The target was an archaeal Roadblock/LAMTOR2 domain-containing protein.

Target sequence: MIMSDPKQFDKILTEIIRQDKGIKRVILTDKTGLTIANVSKLAPFPVDTDSIGAIASAVFCASEEQGKNLQIGDLEIVTSEFSDGKIFASACGKGVLSVVSGAEVNIGLIRLVMKKQGKELADELDKFLAVETSTPAKSKELDEEGLKQALEELEKV

Starting minibinder sequence: SRRRRRRILRRRIRSMITRIRVMKIMIIIILAVSDDPYSDFLRRLYNIMSRIERRFERMLENDPDDDEIEFALSLGERASVAYLSIQALRQ

A model of the two together, with the target as the first chain:
């Protein structure tokens, strides 16, 4: 039995998008802006799908930095309200969960869905990352000495 | 097919350019907001990412072969690992 399955992300995102007819897109990204999974009720935009998640993750991470600077604790959710829609972004383990919705959506419902279903999604992302690193001896993340060496090597190219 | 592989590689290039630009914006914000103990690493990485971005731009103008594309993508991934590593050290 497979302990993690890439299709499991799509299943959870589909559960989220089905919670309300006002939810139009659900996107999971990492904190560099890489799209891990997405589900949409709208016609796909070939280029814009990656941009949507990447920009939402940047907004989330920038807001995290401001919260740290102001010493007001951990960021839970960013809500951006537009005349014809809303964008929500929240932490999701090591990633960012983004929801794009219509303007009339109940914000409280979205916050509840993202908290509850986002927890399930974060757990799945943790399992996926653990399997991805199980054969390589070490994590991709570098200590300070490894970072110095990596930067020196990149600067020579 | 070779045409399909080329479309896949071009999409990977566009995705990596977007990610590099996002990380560069975050570095600027971090440096603007705080006196960060890792600011020297962040400035070095910003310069590296700018060079990688320019490499991608030149490649798109000059019809690169697959090896050139794969090498440039590997540089982008290595820069992304450095970015995540700095963020982990900052925590």
């Amino acid at each position: 039995m497979i302990m993690s399955d890439p299709k499991q992300f799509d299943k959870i995102l589909t559960e989220i998008i089905r919670q309300d007819k006002g939810i139009k897109r659900v996107i999971l990204t990492d904190k560099t802006g890489l799209t891990i999974a997405n589900v949409s009720k709208l016609a796909p935009f070939p280029v814009d799908t990656d941009s949507i998640g990447a920009i939402a993750s940047a907004v989330f991470c920038a807001s995290e930095e401001q919260g740290k600077n102001l010493q007001i604790g951990d960021l839970e959710i960013v809500t951006s309200e537009f005349s014809d829609g809303k964008i929500f972004a929240s932490a999701c383990g090591k990633g960012v969960l983004s929801v794009v919705s219509g303007a009339e959506v109940n914000i409280g419902l979205i916050r509840l869905v993202m908290k509850k279903q986002g927890k399930e999604l974060a757990d799945e992302l943790d399992k996926f990352l653990a399997v991805e690193t199980s054969t390589p001896a070490k994590s991709k993340e570098l200590d300070e000495e490894g970072l110095k060496q990596a930067l020196e090597e990149l600067e020579k190219v | 097919s070779r045409r399909r592989r080329r479309r896949i590689l071009r999409r990977r290039i566009r995705s990596m350019i977007t990610r590099i630009r996002v990380m560069k914006i975050m570095i600027i914000i971090i440096l603007a907001v705080s006196d960060d103990p890792y600011s020297d690493f962040l400035r070095r990485l910003y310069n590296i990412m700018s060079r990688i971005e320019r490499r991608f731009e030149r490649m798109l103008e000059n019809d690169p072969d697959d090896d050139e594309i794969e090498f440039a993508l590997s540089l982008g991934e290595r820069a992304s690992v450095a970015y995540l590593s700095i963020q982990a050290l900052r925590q």

All structures and binding outcomes described here were predicted by computation, and none was measured in an experiment.

The first mutant, R11Y, replaced an arginine in binder helix 1 that had no lasting contact with the target. The prediction for binding was flat. The tyrosine lay against target D50 and hydrogen-bonded to it, but this brought no evident benefit, and the starting design remained the incumbent.

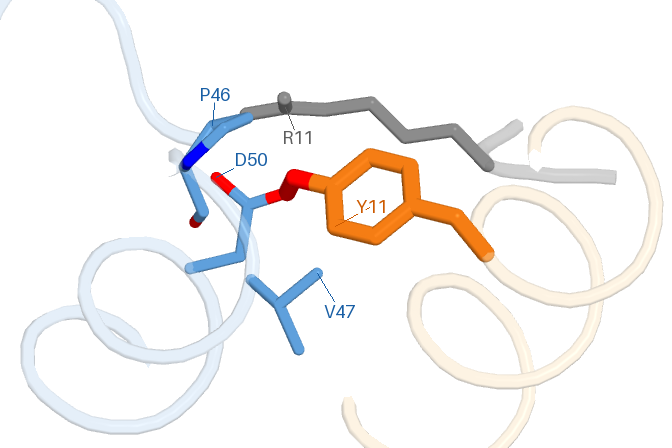
R11Y is shown with target P46, V47 and D50, with the old side chain in gray, the new one in orange and target residues in blue. Only one of the repeated predictions is pictured each time, with dashes for its possible hydrogen bonds; a bond that most other predictions lack is treated as absent in the text.

S80A altered a serine in binder helix 3 that likewise lacked a stable target contact. Its predicted effect on binding was favorable, and the mutant became the incumbent. The alanine only grazed target T32, so contacts explained little. Alanine favors helices more than serine does and may have steadied this segment.

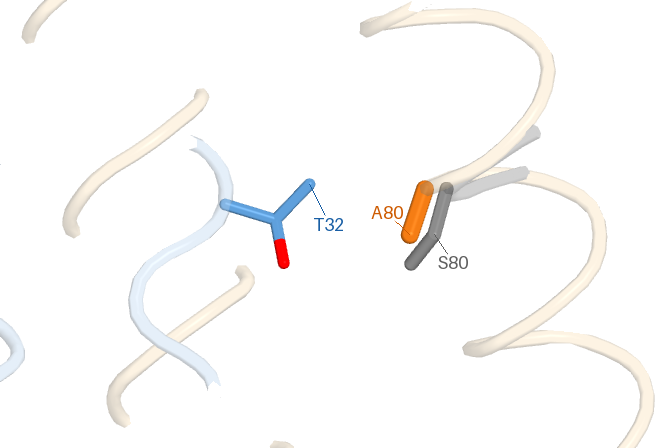
S80A is shown with target T32.

F41D removed a phenylalanine in binder helix 2 that rested against target E144, L147, K148 and L151. The substitution was judged inconsequential for modelled binding and was not kept. The aspartate still reached both leucines, while binder Y38 gained packing and a hydrogen bond with target E144, perhaps compensating for the missing ring.

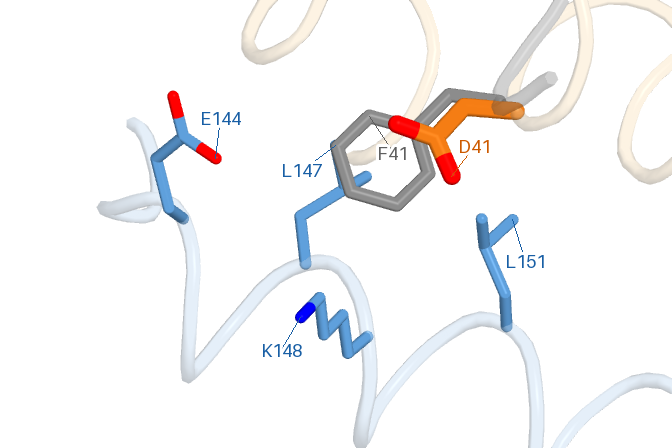
F41D is shown with target E144, L147, K148 and L151.

I29Y enlarged a residue in binder helix 1 that had only brushed target A62. According to the prediction, the mutant bound about as well as the incumbent, which was retained. The tyrosine met target A62 and E65, and binder S15 gained a hydrogen bond to target D50, but binder V33 lost contact with target N69. These changes may have offset one another.

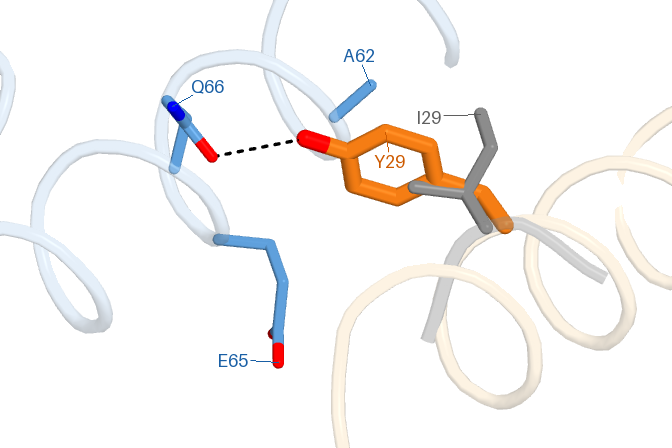
I29Y is shown with target A62, E65 and Q66.

R19H replaced an arginine in binder helix 1 that hydrogen-bonded to target T32 and lay along the loop formed by T32, G33 and L34. With histidine in place, the binder was predicted to underperform the incumbent. The histidine reached only L34, and binder M26 lost target A62, although binder Y83 gained contact with target T32. The loop probably needed the reach and hydrogen-bonding geometry of arginine.

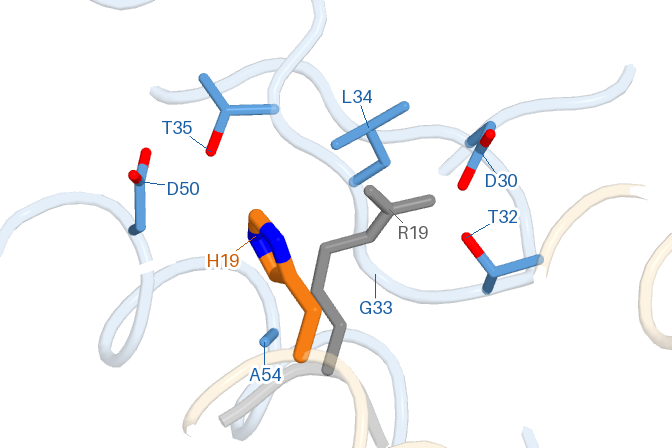
R19H is shown with target T32, G33, L34 and nearby residues.

V33L+S85T changed a valine in binder helix 1 that touched target N69, and a serine in helix 3 that met target L142 and hydrogen-bonded to its backbone. Predicted binding came out level, and neither substitution was kept. The leucine contacted target E65 instead of N69, while the threonine touched target L142 and L147 without the hydrogen bond. Added nonpolar contact may have balanced the lost bond.

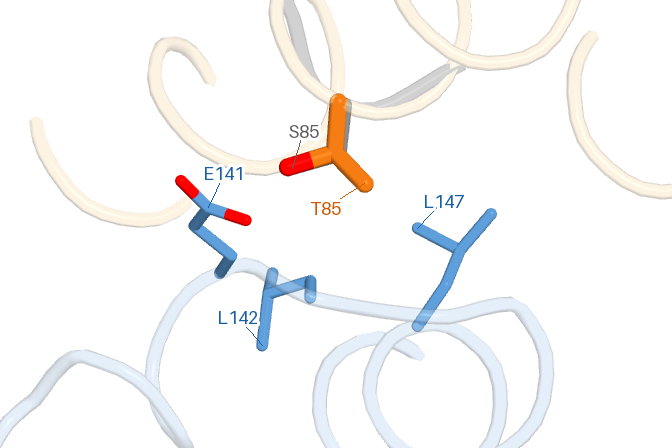
S85T is shown with target E141, L142 and L147.

L84P+I86L altered two residues of binder helix 3 that contacted target T32 and L147, respectively. The computed effect on binding was unfavorable, and the pair was discarded. Both new residues kept those partners, but binder R19 lost target G33 and binder V81 lost target L142. Proline lacks the amide hydrogen that a regular helix requires, making distortion plausible, although it was not tested alone.

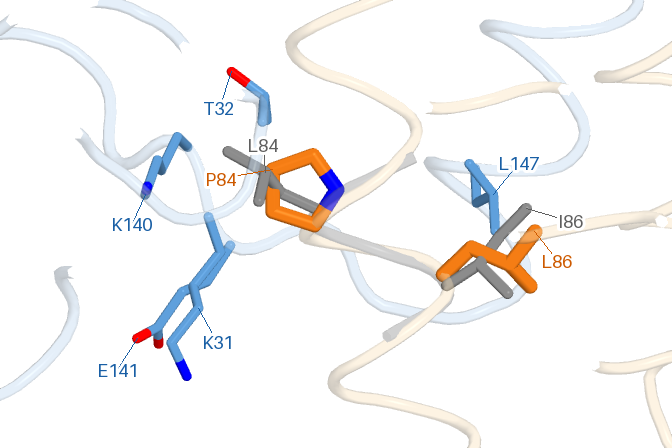
L84P+I86L is shown with target K31, T32, K140, E141 and L147.

M26V+V33L changed a methionine lying against target C61 and A62 and the valine beside target N69, both in binder helix 1. The computed verdict on binding was beneficial, and both substitutions joined S80A in the incumbent. Binder V26 sat against target A58 and C61, and binder L33 spanned target E65 and N69, suggesting a closer fit along this target helix. V33L had been neutral alongside S85T, but neither mutant isolated it, so the gain could be assigned only to the pair.

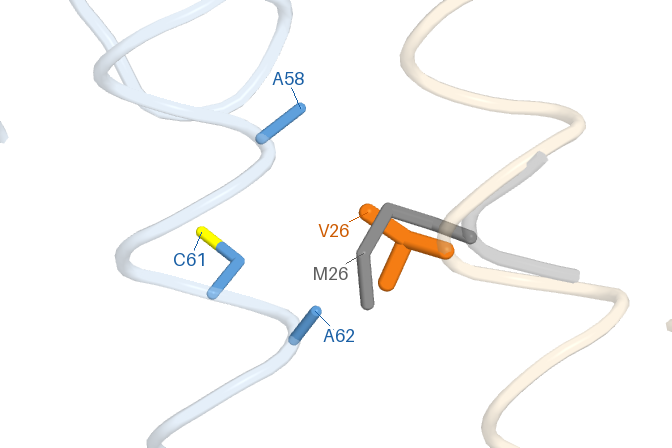
M26V is shown with target A58, C61 and A62.

V22S exchanged a valine in binder helix 1 that contacted target A54 and A58. According to the prediction, this mutant bound better than the incumbent, which it replaced. The serine gave up A58 but stayed against A54 and hydrogen-bonded to its backbone. The small alanine side chains probably left the target main chain accessible to a compact polar group.

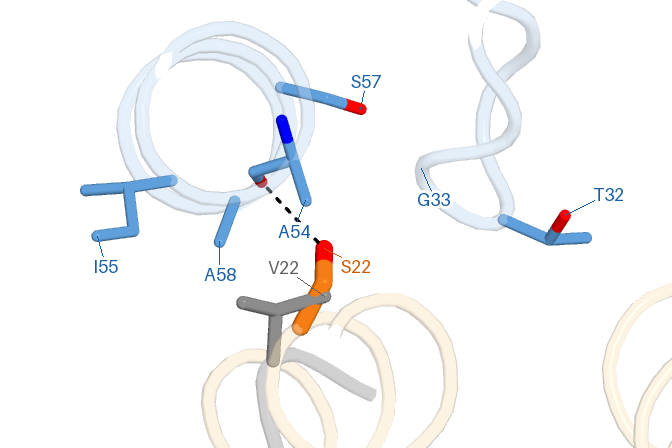
V22S is shown with target A54, S57, A58 and nearby residues.

R19Y+R51Y replaced two binder arginines. R19 hydrogen-bonded to target T32 and lay against G33 and L34, while R51, in helix 2, contacted target E155 and hydrogen-bonded to the backbone of E155 and V157. With both tyrosines in place, predicted binding fell far below that of the incumbent. Binder Y19 kept G33 and L34 and gained packing and a hydrogen bond with target D50, whereas Y51 merely rested against V157. The lost arginine hydrogen bonds were the likely cause, though the share of each site was unresolved.

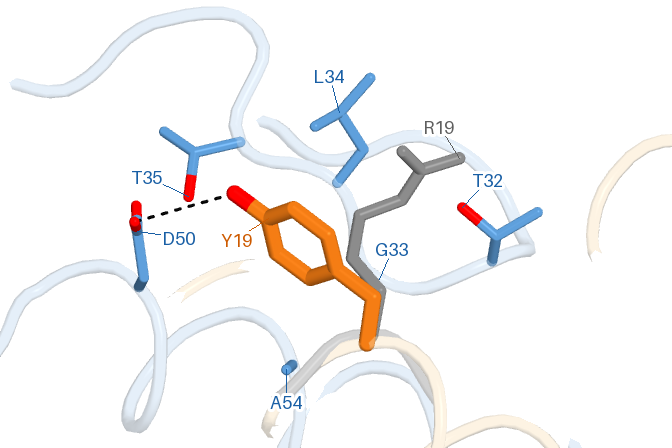
R19Y is shown with target T32, G33, L34, D50 and nearby residues.

R55K changed an arginine in binder helix 2 that made only glancing contact with target V157. The call on predicted binding was flat, and the incumbent stood. The lysine formed no persistent target contact, suggesting that the original touch had contributed little.

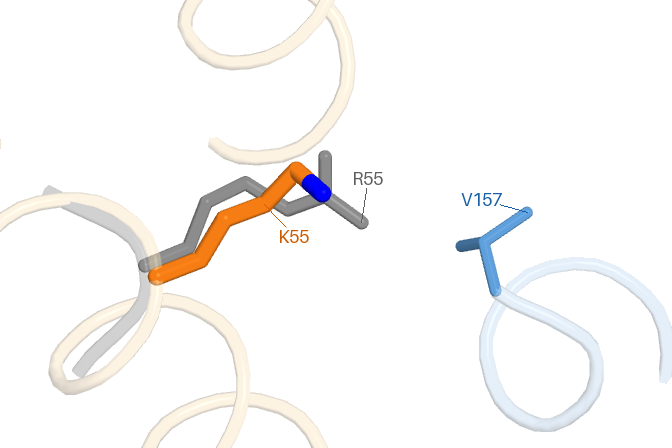
R55K is shown with target V157.

I25E+R55L replaced that same arginine together with an isoleucine in binder helix 1 that leaned on target A58. The modelled effect on binding was unfavorable, and neither was carried forward. Neither new side chain held a target contact. Since R55K had shed the V157 contact without evident cost, suspicion fell on exchanging nonpolar packing for a charge at position 25, although an effect of the leucine could not be excluded.

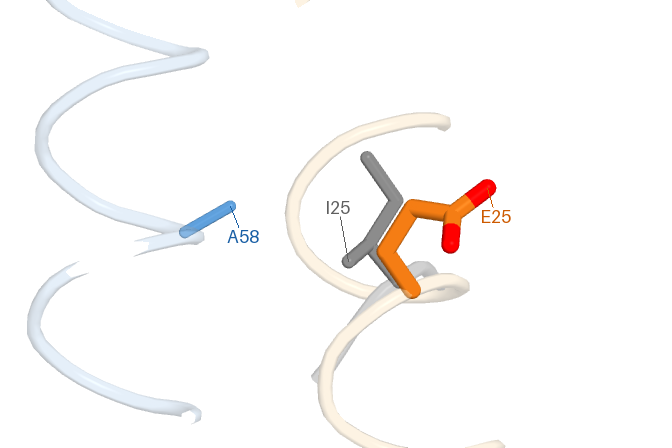
I25E is shown with target A58.

M23S shortened a methionine in binder helix 1 that lay against target T32. It was judged severely detrimental to predicted binding and was rejected. The serine scarcely reached T32, and binder R19 lost both its hydrogen bond to that residue and its contact with target G33. The methionine, one helical turn from R19, may therefore have both covered T32 and held the arginine in position.

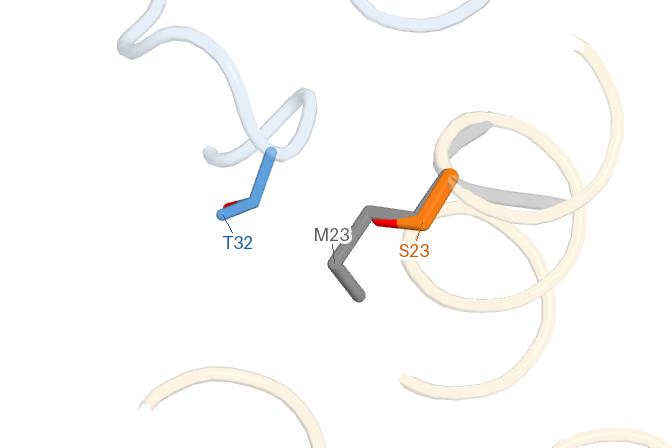
M23S is shown with target T32.

F41V+L89F changed the binder phenylalanine that contacted target E144, L147, K148 and L151, and a leucine in binder helix 3 that touched E144. The mutant was predicted to bind much like the incumbent and was not adopted. The valine retained only L151, and binder R51 lost its packing against target E155, but the new phenylalanine covered target D143, E144 and L147. Contact gained at one site may have replaced that lost at the other.

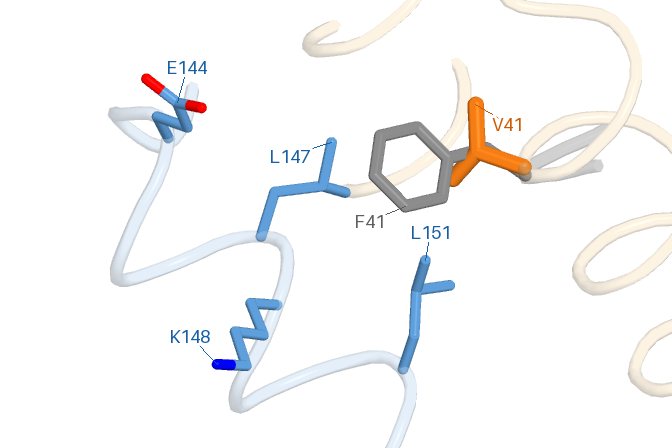
F41V is shown with target E144, L147, K148 and L151.

R11V+I48Y altered binder R11, which in the incumbent lightly touched target D50, and an isoleucine in binder helix 2 nestled among target L151, L154 and E155. With this pair in place, the binder was expected to bind less well than the incumbent. The valine made no stable target contact, the tyrosine kept only L154, and binder R51 lost its packing against E155. A poor fit of the bulky ring at position 48 seemed the likelier cause, although the substitutions were not separated.

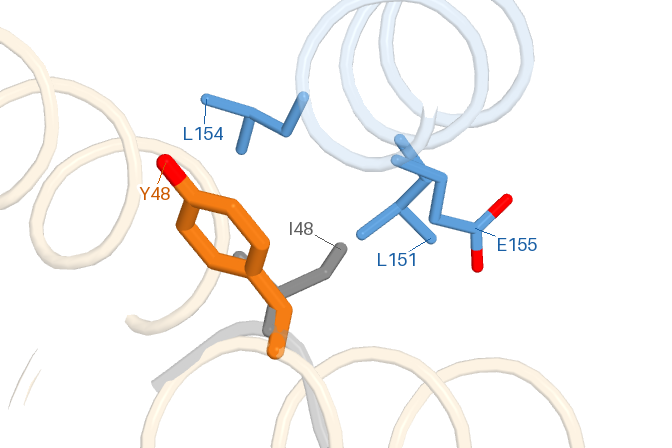
I48Y is shown with target L151, L154 and E155.

T18V+I29T changed two residues of binder helix 1 that contacted target S51 and A62, respectively. Predicted binding went up, and the mutant became the incumbent. The valine reached target D50, S51 and A54, while the threonine kept A62. Replacing a hydroxyl with a methyl group at position 18 may have improved packing, but neither substitution was tested alone.

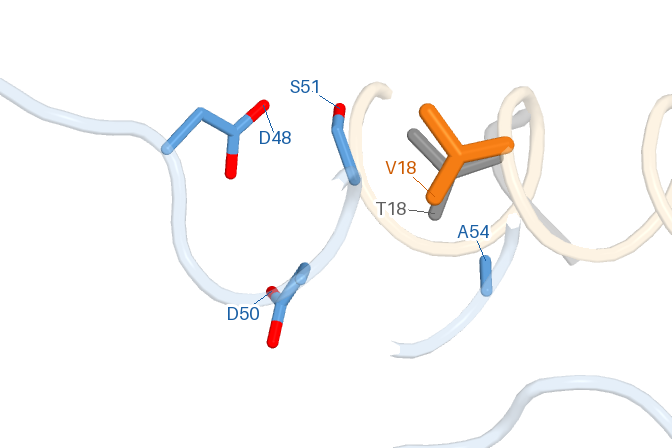
T18V is shown with target D48, D50, S51 and A54.

Q87L replaced a glutamine in binder helix 3 that just reached target E65. Its predicted effect on binding was essentially null, and it was not kept. The leucine had no sustained target contact, consistent with a position at the margin of the interface.

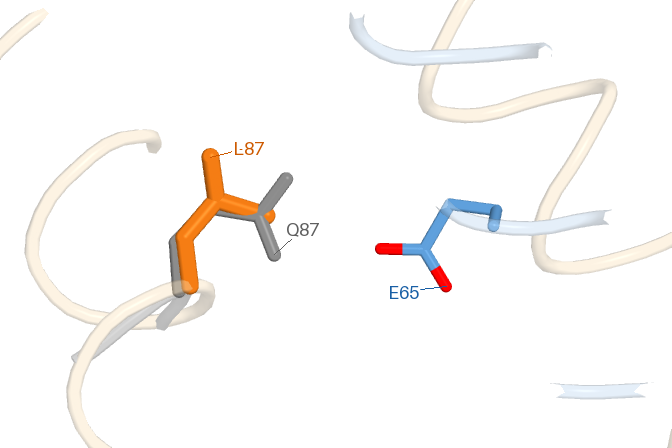
Q87L is shown with target E65.

The best design overall carried T18V+V22S+M26V+I29T+V33L+S80A. Its predicted binding was far better than that of the starting design, and its interface was modelled with confidence.

Final sequence: SRRRRRRILRRRIRSMIVRIRSMKIVIITILALSDDPYSDFLRRLYNIMSRIERRFERMLENDPDDDEIEFALSLGERAAVAYLSIQALRQ

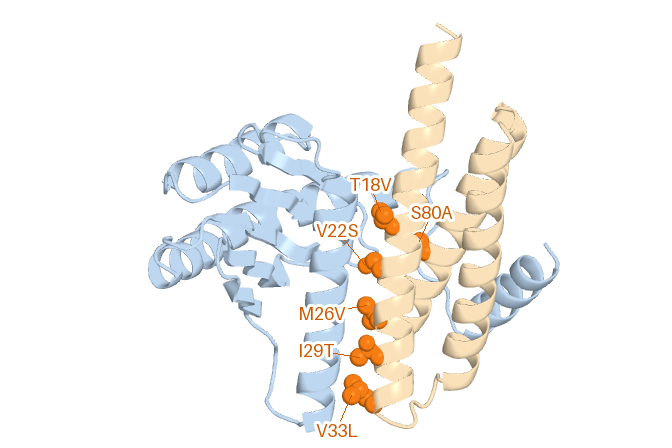
The whole final complex is shown with the target in pale blue, the binder in pale orange and the side chains that differ from the start as orange spheres.

Taken together, the predictions favored a binder that engaged three parts of the target. At the target loop from T32 to L34, they favored arginine at binder position 19, apparently supported by methionine at 23, with alanine at 80 and leucine at 84 nearby. Along the helical target surface from D50 to N69, they favored a small hydrogen-bonding serine at binder position 22. Nonpolar V18, I25, V26 and L33, together with T29, also suited this face of the binder, although that evidence came from paired substitutions.

At the target's C-terminal segment, the favored binder kept aliphatic I48 against target L151 and L154, and R51 bonded to the target backbone. Binder R44 and R78 formed salt bridges to target E155 and E153, respectively, but were never varied. Binder position 41 tolerated replacement despite its broad contact, and single substitutions at 11, 55 and 87 made little difference. The predictions argued against shortening M23 to serine or replacing R19 with a ring. With less certainty about the individual causes, they also disfavored tyrosine at binder position 48 or 51, glutamate at 25 and proline within helix 3.